Q: What is the starting design, and how does it sit on its target?

A: It is a nanobody directed at a restriction endonuclease from Bacillota.

Target sequence: MQEEADAEFNHNDFIQQAKSMVEDAIGHLDPWEMQDLVAGILRAMGYQVRVSPKGPDGGVDILAHKDAFGFEKPVVKVQVKHRKDTSSAPEIQQLLGASPMGGSCIFVATGGFKSTAVKVAQQNDVKLIDLPGLADLLTDWYESLPNETKALIPMKKVYVPFK

Starting nanobody: QVQLVESGGGSVQAGGSLRLSCAASGVTSSIYTMGWFRQAPGKQREFVAAIRWRSGTLYYADSVKGRFTITRDNAKNTMYLQMDSLKPEDTAVYYCNAGRDYFILPTDDYWGQGTQVTVSS

The predicted pose of the binder on its target:
Amino acid sequence: MQEEADAEFNHNDFIQQAKSMVEDAIGHLDPWEMQDLVAGILRAMGYQVRVSPKGPDGGVDILAHKDAFGFEKPVVKVQVKHRKDTSSAPEIQQLLGASPMGGSCIFVATGGFKSTAVKVAQQNDVKLIDLPGLADLLTDWYESLPNETKALIPMKKVYVPFK
Amino acid sequence: QVQLVESGGGSVQAGGSLRLSCAASGVTSSIYTMGWFRQAPGKQREFVAAIRWRSGTLYYADSVKGRFTITRDNAKNTMYLQMDSLKPEDTAVYYCNAGRDYFILPTDDYWGQGTQVTVSS
């Protein structure tokens, strides 16, 4: 009984440790590297991506399009906040109001979100990604990343036997 | 391609408990996040709780923290919402949701039909 529970816990513990190591690696990036990481992931997903010259604290850090010529809508506006503090409702509102108007919004905050920010995002269909979500996104798309993006967080896959 | 079936709703007095279930079937490997939303008459649907399917990370609305607990059974592809210390303001139709993205709030990719929860004074 106890040994079976311990075995299941060890498998989950290994997965959680691996996930935590990825989150820690993301946490060590500086704000510019974080912006480049998010941009690289979007490119791996097939987006055409332009990074704002003002850096990570500008109104919109990243603009993404599915159409290379820019005919297809919506444009995806992305803000990236790489800090320990939670992101707030006013920061969500700032992204909503940023040019271009009418685009889809994604807010990435490694420090997470205040409950008021989550409510505002729900009300306005703003997509929120925290550190656990970014780690999952990174691992899912890792093999498709540009080499310069992989270099920000070098990783290798390993196979482990499962019953 | 994914079907969600809720169960466990009903009527209770304030202070009581209920446990909701949401069973997922079909192409469930595409699910990234599962969650619960609720809608009271005349109000917008509001987020209640969510779980990231791979990591097990949990999210709760402030109005339910400490009273509601979300859990899952991977073998049955079933998510549960344990609702304790229920209040009349928890009265709503509760909807199960499953999303195929990395967002905190599950998208409306797949929705259950809802189950009524009524909490009387």
């Amino acid at each position: 009984m106890q040994e079976e529970a311990d075995a299941e816990f060890n498998h989950n513990d290994f997965i959680q440790q691996a996930k935590s190591m990825v989150e820690d690696a993301i946490g060590h990036l500086d704000p510019w590297e974080m912006q480049d990481l998010v941009a690289g992931i979007l490119r791996a997903m097939g987006y055409q991506v332009r990074v704002s010259p003002k850096g990570p604290d500008g109104g919109v850090d990243i603009l993404a399009h599915k159409d290379a010529f820019g005919f297809e809508k919506p444009v995806v506006k992305v803000q990236v906040k790489h800090r320990k503090d939670t992101s707030s409702a006013p920061e969500i509102q700032q992204l909503l109001g940023a040019s271009p108007m009418g685009g889809s919004c994604i807010f990435v905050a490694t420090g997470g979100f205040k409950s008021t920010a989550v409510k505002v995002a729900q009300q306005n269909d703003v997509k929120l990604i925290d550190l656990p979500g970014l780690a999952d996104l990174l691992t899912d798309w890792y093999e498709s990343l540009p080499n310069e993006t992989k270099a920000l967080i070098p990783m290798k896959k390993v196979y482990v036997p499962f019953k | 391609q994914v079907q969600l079936v809720e169960s466990g709703g009903g009527s209770v007095q304030a202070g009581g408990s209920l446990r909701l279930s949401c069973a997922a079937s079909g192409v469930t490997s595409s699910i990234y996040t599962m969650g619960w939303f609720r809608q009271a008459p005349g109000k917008q649907r509001e987020f209640v709780a969510a779980i990231r399917w791979r990591s097990g990370t949990l999210y709760y609305a402030d109005s339910v923290k400490g009273r509601f607990t979300i859990t899952r059974d991977n073998a049955k592809n079933t998510m549960y919402l344990q609702m304790d210390s229920l209040k009349p303001e928890d009265t709503a139709v509760y909807y199960c949701n499953a999303g195929r993205d990395y967002f905190i709030l599950p998208t409306d990719d797949y929705w259950g039909q809802g189950t009524q929860v009524t909490v009387s004074s």

Numbering is sequential along each chain, with no antibody scheme. Every structure here is a prediction, and every change in binding is a computational model's score for that structure, not a measurement.

The nanobody's CDR3 lies along the target's K127–I129 strand and reaches the helices nearby. CDR2 meets the target's D130, P132 and D140, while Y32 in CDR1 rests on the target's D136. Framework residues R45 and F47 hydrogen-bond to the target's Q122, and D62 to its S115. Each round mutates the incumbent, the best design so far, and is compared with it.

Q: What does R54P+I104L do?

A: It ranks worse, and the model cannot place the variant with confidence. R54 in CDR2 forms a salt bridge with the target's D140, which proline cannot make. I104 in CDR3 pairs backbone to backbone with the target's L128 and presses against its F113, L128 and D130. Leucine is similarly greasy but branches differently. Either mutation could be responsible.

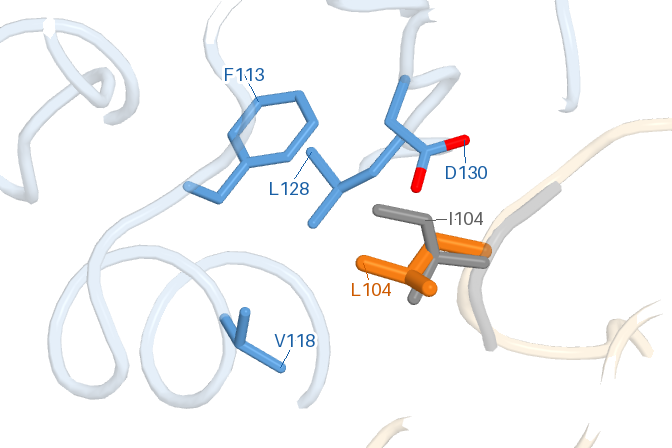
I104L beside target residues F113, V118, L128 and D130, with the old side chain in gray, the new one in orange and the target's residues in blue. The close-ups each come from a single predicted structure, whose polar contacts are dashed; the discussion ignores those that don't recur across predictions.

Q: And G99S+Y102F, both in CDR3?

A: That is a predicted loss, with no dependable binding pose. Y102 lies against the target's D136, L137 and D140 and hydrogen-bonds to D140. Phenylalanine keeps the ring but lacks the hydroxyl. G99 has no consistent target contact, though replacing glycine can restrict a loop's shape, so the hydroxyl cannot be singled out.

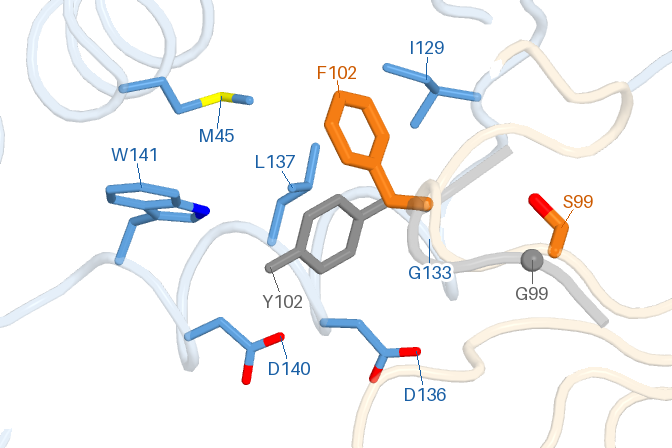
Y102F and G99S, with target residues including D136, L137 and D140.

Q: How does Y59N+F103M fare?

A: It is inferior by the score, and its placement is uncertain. Y59 in CDR2 both touches and hydrogen-bonds to the target's D130, and asparagine may be too short to do so. F103 in CDR3 covers the target's K127 and I129, where flexible methionine would replace a flat ring.

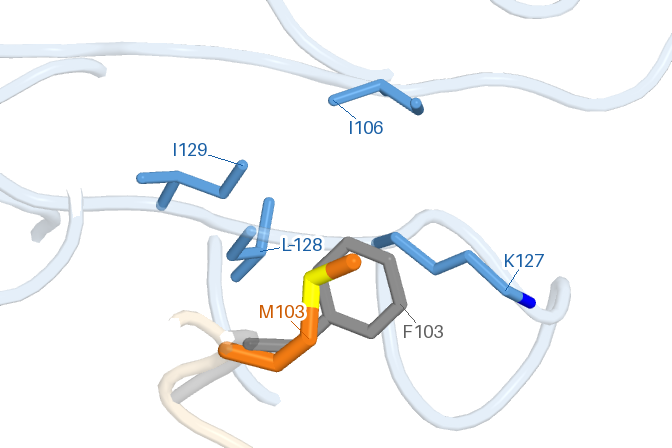
F103M beside the target's K127, L128 and I129.

Q: What about Y59L+Y102R+F103S?

A: The variant is a poorer predicted binder and has no reliable pose. Leucine cannot supply Y59's hydrogen bond to the target's D130, and serine offers little to cover the strand. Arginine at 102 might seem suited to the target's acidic D136 and D140, but any benefit is invisible in this combination.

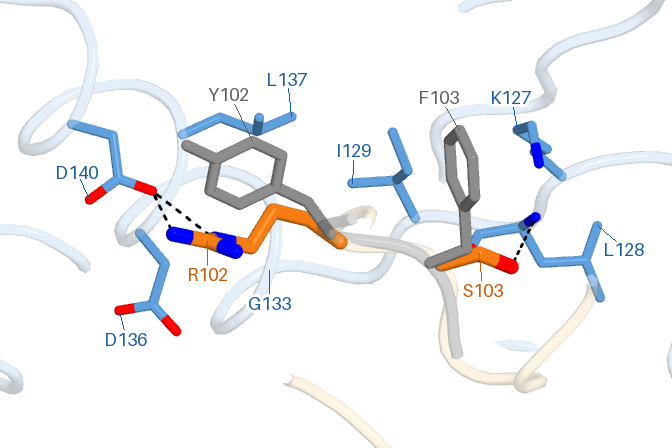
Y102R and F103S, with target residues including K127, I129, D136 and D140.

Q: What happens with F103K alone?

A: It ranks far worse, with no convincing pose, and here the effect belongs to one mutation. F103 lies on the target's I129 and K127, whose side chains both offer hydrocarbon surface. Lysine probably covers them poorly, and it would bring a positive charge close to that of K127.

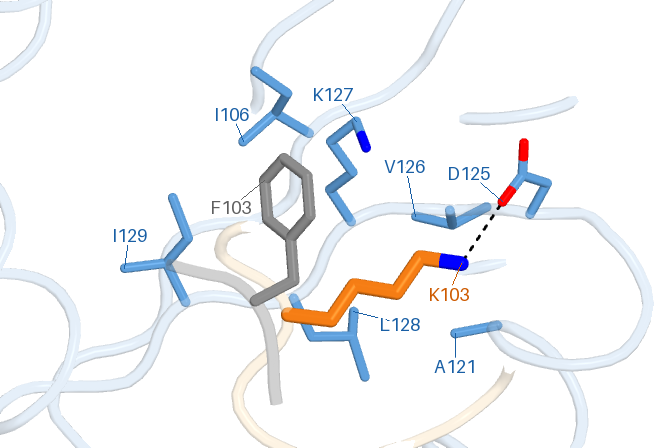
F103K, with target residues including K127 and I129.

Q: And I104V+L105S in CDR3?

A: The predicted loss is large, and the model settles on no pose. Valine shortens the side chain that meets the target's F113 and L128. Serine replaces the leucine lying against the target's V118 and Q122 with something small and polar. Reduced nonpolar contact is a plausible cause, though the two effects cannot be separated.

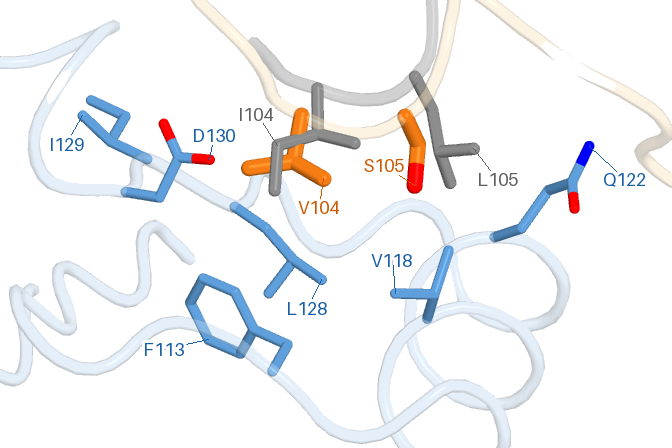
I104V and L105S, with target residues including F113, V118, Q122 and L128.

Q: What does R52S do in CDR2?

A: It is predicted to diminish binding, and leaves the pose in doubt. R52 makes a salt bridge with the target's D130 and leans on its P132. Serine has neither the charge nor the reach, so this lone mutation suggests that at least one of those contacts matters.

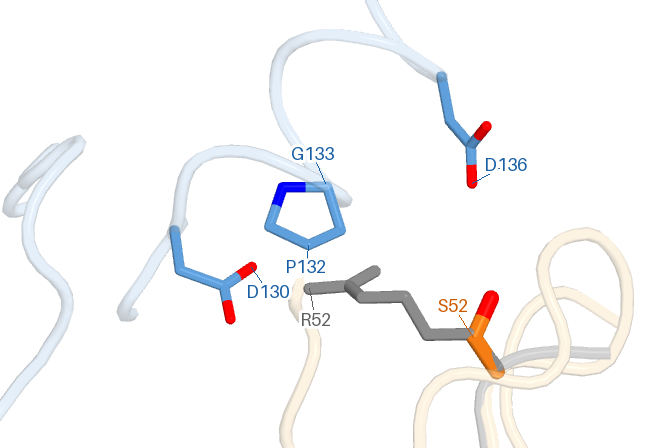
R52S laid onto the earlier design's pose, near the target's D130 and P132.

Q: How about R52H+R54K+T107H?

A: This is inferior by the score, with no trustworthy placement. Histidine is shorter than R52 and mostly neutral, a doubtful partner for the target's D130. Lysine at 54 keeps a positive charge for the target's D140 but lacks arginine's forked hydrogen-bonding tip. T107 in CDR3 only grazes the target's K127. No single cause stands out.

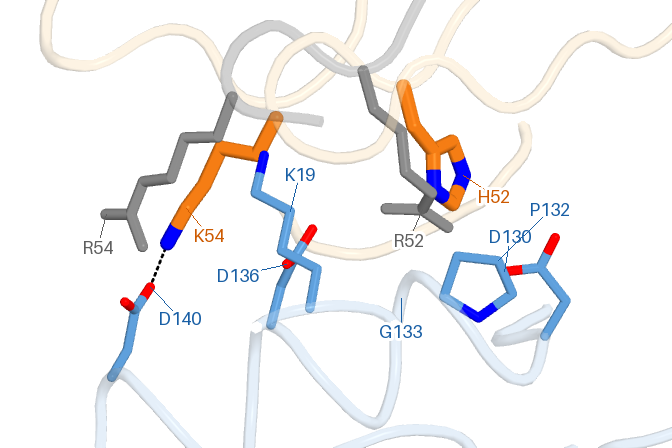
R52H and R54K, with target residues including D130, P132 and D140.

Q: What comes of S55G?

A: It ranks better and becomes the incumbent. S55 in CDR2 only brushes the target's Q16 and K19, and glycine retains just the faint touch on K19. These contacts do not explain the predicted gain. Glycine may allow a more comfortable turn beside R54, but that is an inference.

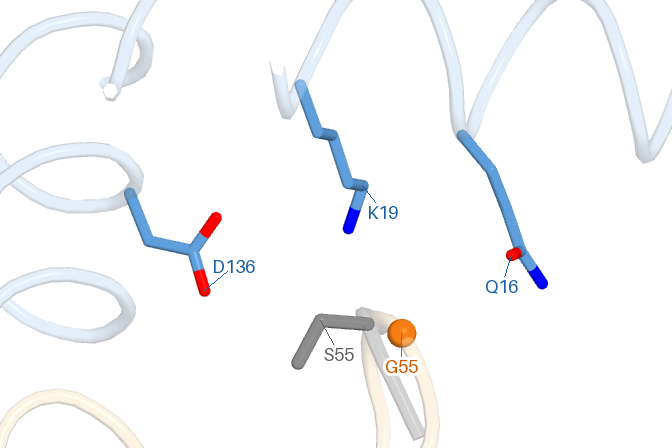
S55G near the target's Q16, K19 and D136.

Q: With G55 in place, what does R54I+D101P+F103L do?

A: It is a much poorer predicted binder, lacking a credible pose. In the incumbent, R54 forms salt bridges with the target's D136 and D140, which isoleucine cannot do. Leucine removes the ring from the target's K127 and I129. D101 makes no regular target contact, but proline there could reshape CDR3.

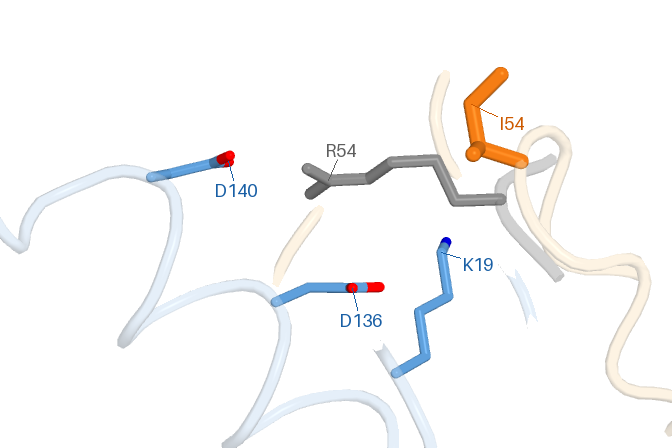
R54I laid onto the earlier design's pose, near the target's K19, D136 and D140.

Q: And Y59W+Y102I?

A: The pair ranks far worse, and the model is unsure where it sits. Tryptophan is bulkier than Y59 and lacks its hydroxyl, so it may fit poorly at the target's D130. Isoleucine at 102 cannot hydrogen-bond to the target's D140, though it could suit nonpolar L137. Their separate effects are unknown.

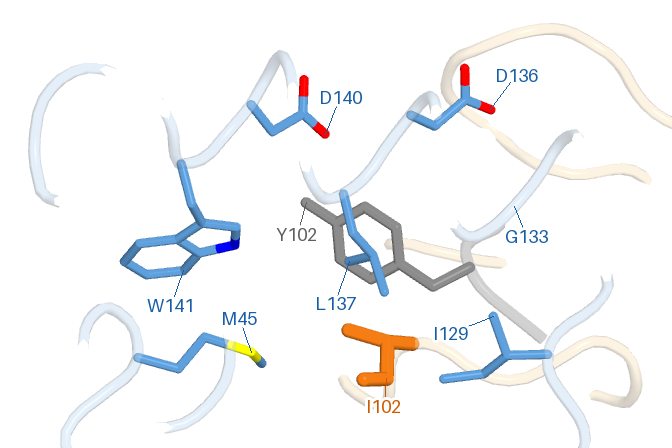
Y102I, with target residues including I129, D136, L137 and D140.

Q: What is the result of W53L+L105P?

A: It is a large predicted gain, and both mutations enter the incumbent. Neither tryptophan nor leucine at 53 in CDR2 holds a lasting target contact. P105 lies against the target's V118 and Q122, as leucine did.

Elsewhere, the nanobody's Y32 settles against the target's D136 and D140, and F103 adds contact with the target's L128. R45 loses its backbone hydrogen bond to the target's Q122, and I104's side chain leaves the target's F113 and L128. Proline may stiffen CDR3 in a useful shape, or the smaller residue at 53 may let the loops resettle. Neither can take the credit alone.

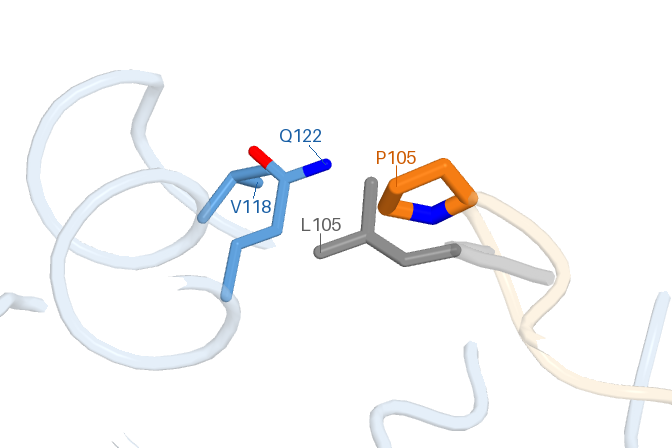
L105P beside the target's V118 and Q122.

Q: What about S30D+I31L+Y102V?

A: The variant is superior by the score, and all three mutations carry forward. Positions 30 and 31 in CDR1 have no persistent target contact before or after. V102 gives up tyrosine's contacts with the target's D136 and D140, including the hydrogen bond, keeps L137, and adds I129 and G133. A compact nonpolar side chain plausibly suits that patch. Framework N74 also gains a hydrogen bond to the target's N12, while F103 slips off the target's L128 and P105 off its V118.

So the tyrosine is dispensable in this setting, although valine's own contribution is not isolated. The similar Y102I came with Y59W and an earlier incumbent, which may explain its different outcome.

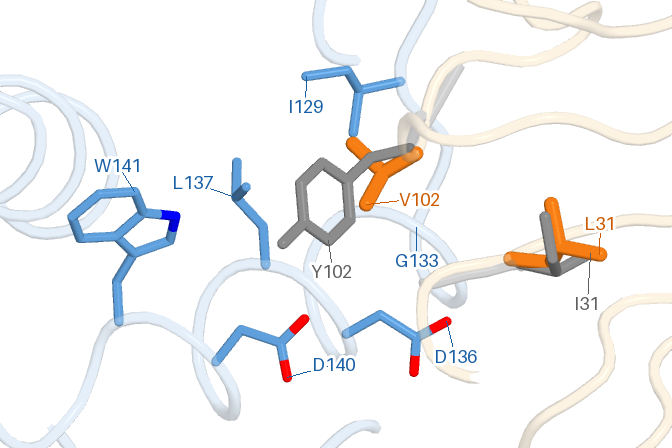
Y102V and I31L, with target residues including I129, G133 and L137.

Q: How does R52A+I104F compare?

A: It is predicted to diminish binding sharply, and no firm pose emerges. R52 now sits near the like charge of the target's K19. Alanine would relieve that, but sacrifices the contacts with the target's D130 and P132. I104 now holds on through its backbone bond to the target's L128, which a bulky ring might disturb.

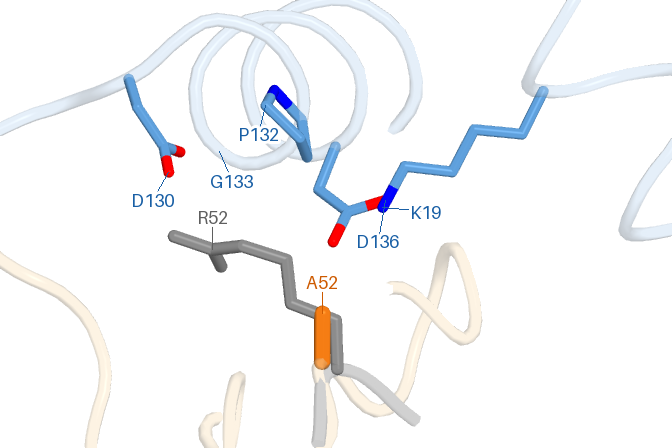
R52A laid onto the earlier design's pose, near the target's K19, D130 and P132.

Q: And Y32I+F103N?

A: It is far inferior by the score, with an unresolved pose. In the incumbent, Y32 in CDR1 lies against the target's D136 and D140 and hydrogen-bonds to D140, a bond isoleucine cannot offer. Small, polar asparagine seems a poor cover for the target's K127 and I129. Both mutations could contribute.

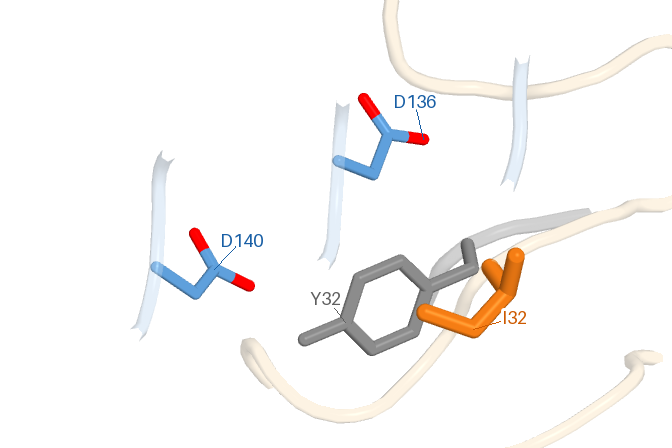
Y32I laid onto the earlier design's pose, near the target's D136 and D140.

Q: What does Y32K+R52Q+F103I give?

A: A large predicted loss, again without a secure placement. Lysine at 32 could in principle pair with the target's acidic helix, but it gives up the ring. Glutamine at 52 lacks the charge for a salt bridge to the target's D130. Isoleucine keeps 103 nonpolar without its flat face. The individual effects remain tangled.

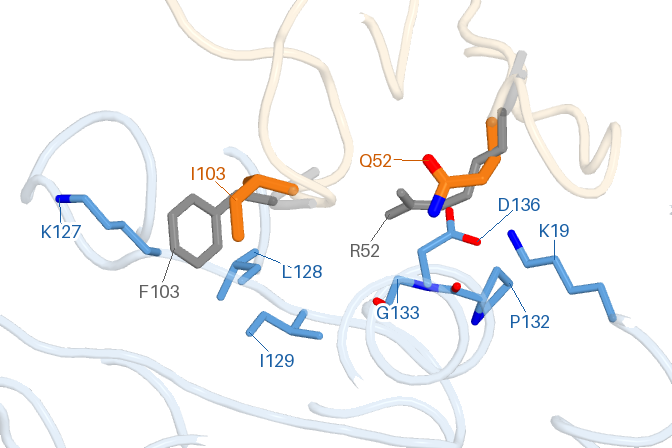
R52Q and F103I laid onto the earlier design's pose, with target residues including K127, I129 and P132.

Q: How does R52K+R54F+F103T fare?

A: It ranks far worse, and its pose is unreliable. Lysine preserves the charge facing the target's D130, though with a different tip. R54 has a backbone hydrogen bond with the target's K19, rests on its D136 and bridges to its D140, and phenylalanine would forfeit that bridge. Threonine removes the ring from the target's strand. With those changes alongside, lysine at 52 cannot be judged.

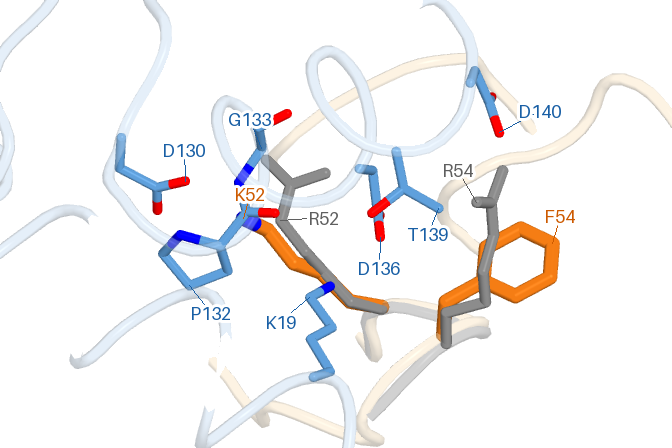
R52K and R54F laid onto the earlier design's pose, with target residues including K19, D130, D136 and D140.

Q: Which design is best overall?

A: The one carrying S30D+I31L+W53L+S55G+Y102V+L105P. It is a far better predicted binder than the start, and its interface is modelled with confidence.

Final nanobody: QVQLVESGGGSVQAGGSLRLSCAASGVTSDLYTMGWFRQAPGKQREFVAAIRLRGGTLYYADSVKGRFTITRDNAKNTMYLQMDSLKPEDTAVYYCNAGRDVFIPPTDDYWGQGTQVTVSS

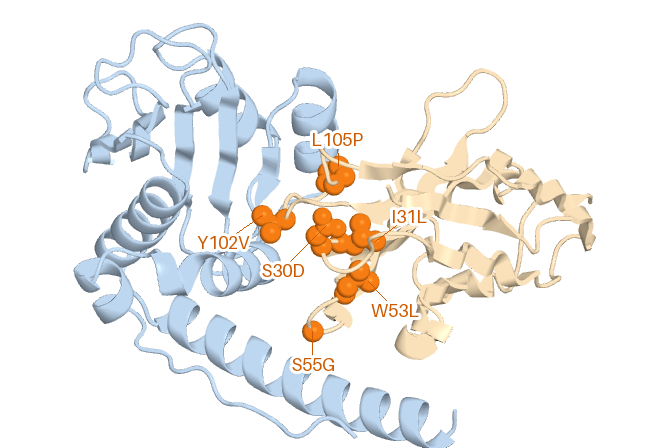
The whole final complex, with the target in pale blue, the nanobody in pale orange and the side chains that differ from the start as orange spheres.

Q: What does this target want from a binder?

A: The predictions favor polar partners for its aspartates and nonpolar cover for the adjoining strand. On the polar side, the nanobody's R52 and Y59 engage the target's D130, while R54 and Y32 engage its D136 and D140. That means long, positive side chains at 52 and 54, and hydrogen-bonding rings at 32 and 59.

In CDR3, the favored arrangement has compact V102 against the target's I129, G133 and L137, aromatic F103 over its K127 and I129, I104 paired by backbone with its L128, and P105 beside its Q122. Around the edges, the nanobody's T57, N74 and T107 meet the target's P132, N12 and K127, respectively.

The predictions argue most directly against lysine at 103 and serine at 52. Every other variant that changes 32, 52, 54, 59, 103 or 104 also ranks worse, but always with several mutations at once, so that evidence is weaker. They favor keeping those residues and exploring next to them, at positions such as 53, 55, 102 and 105.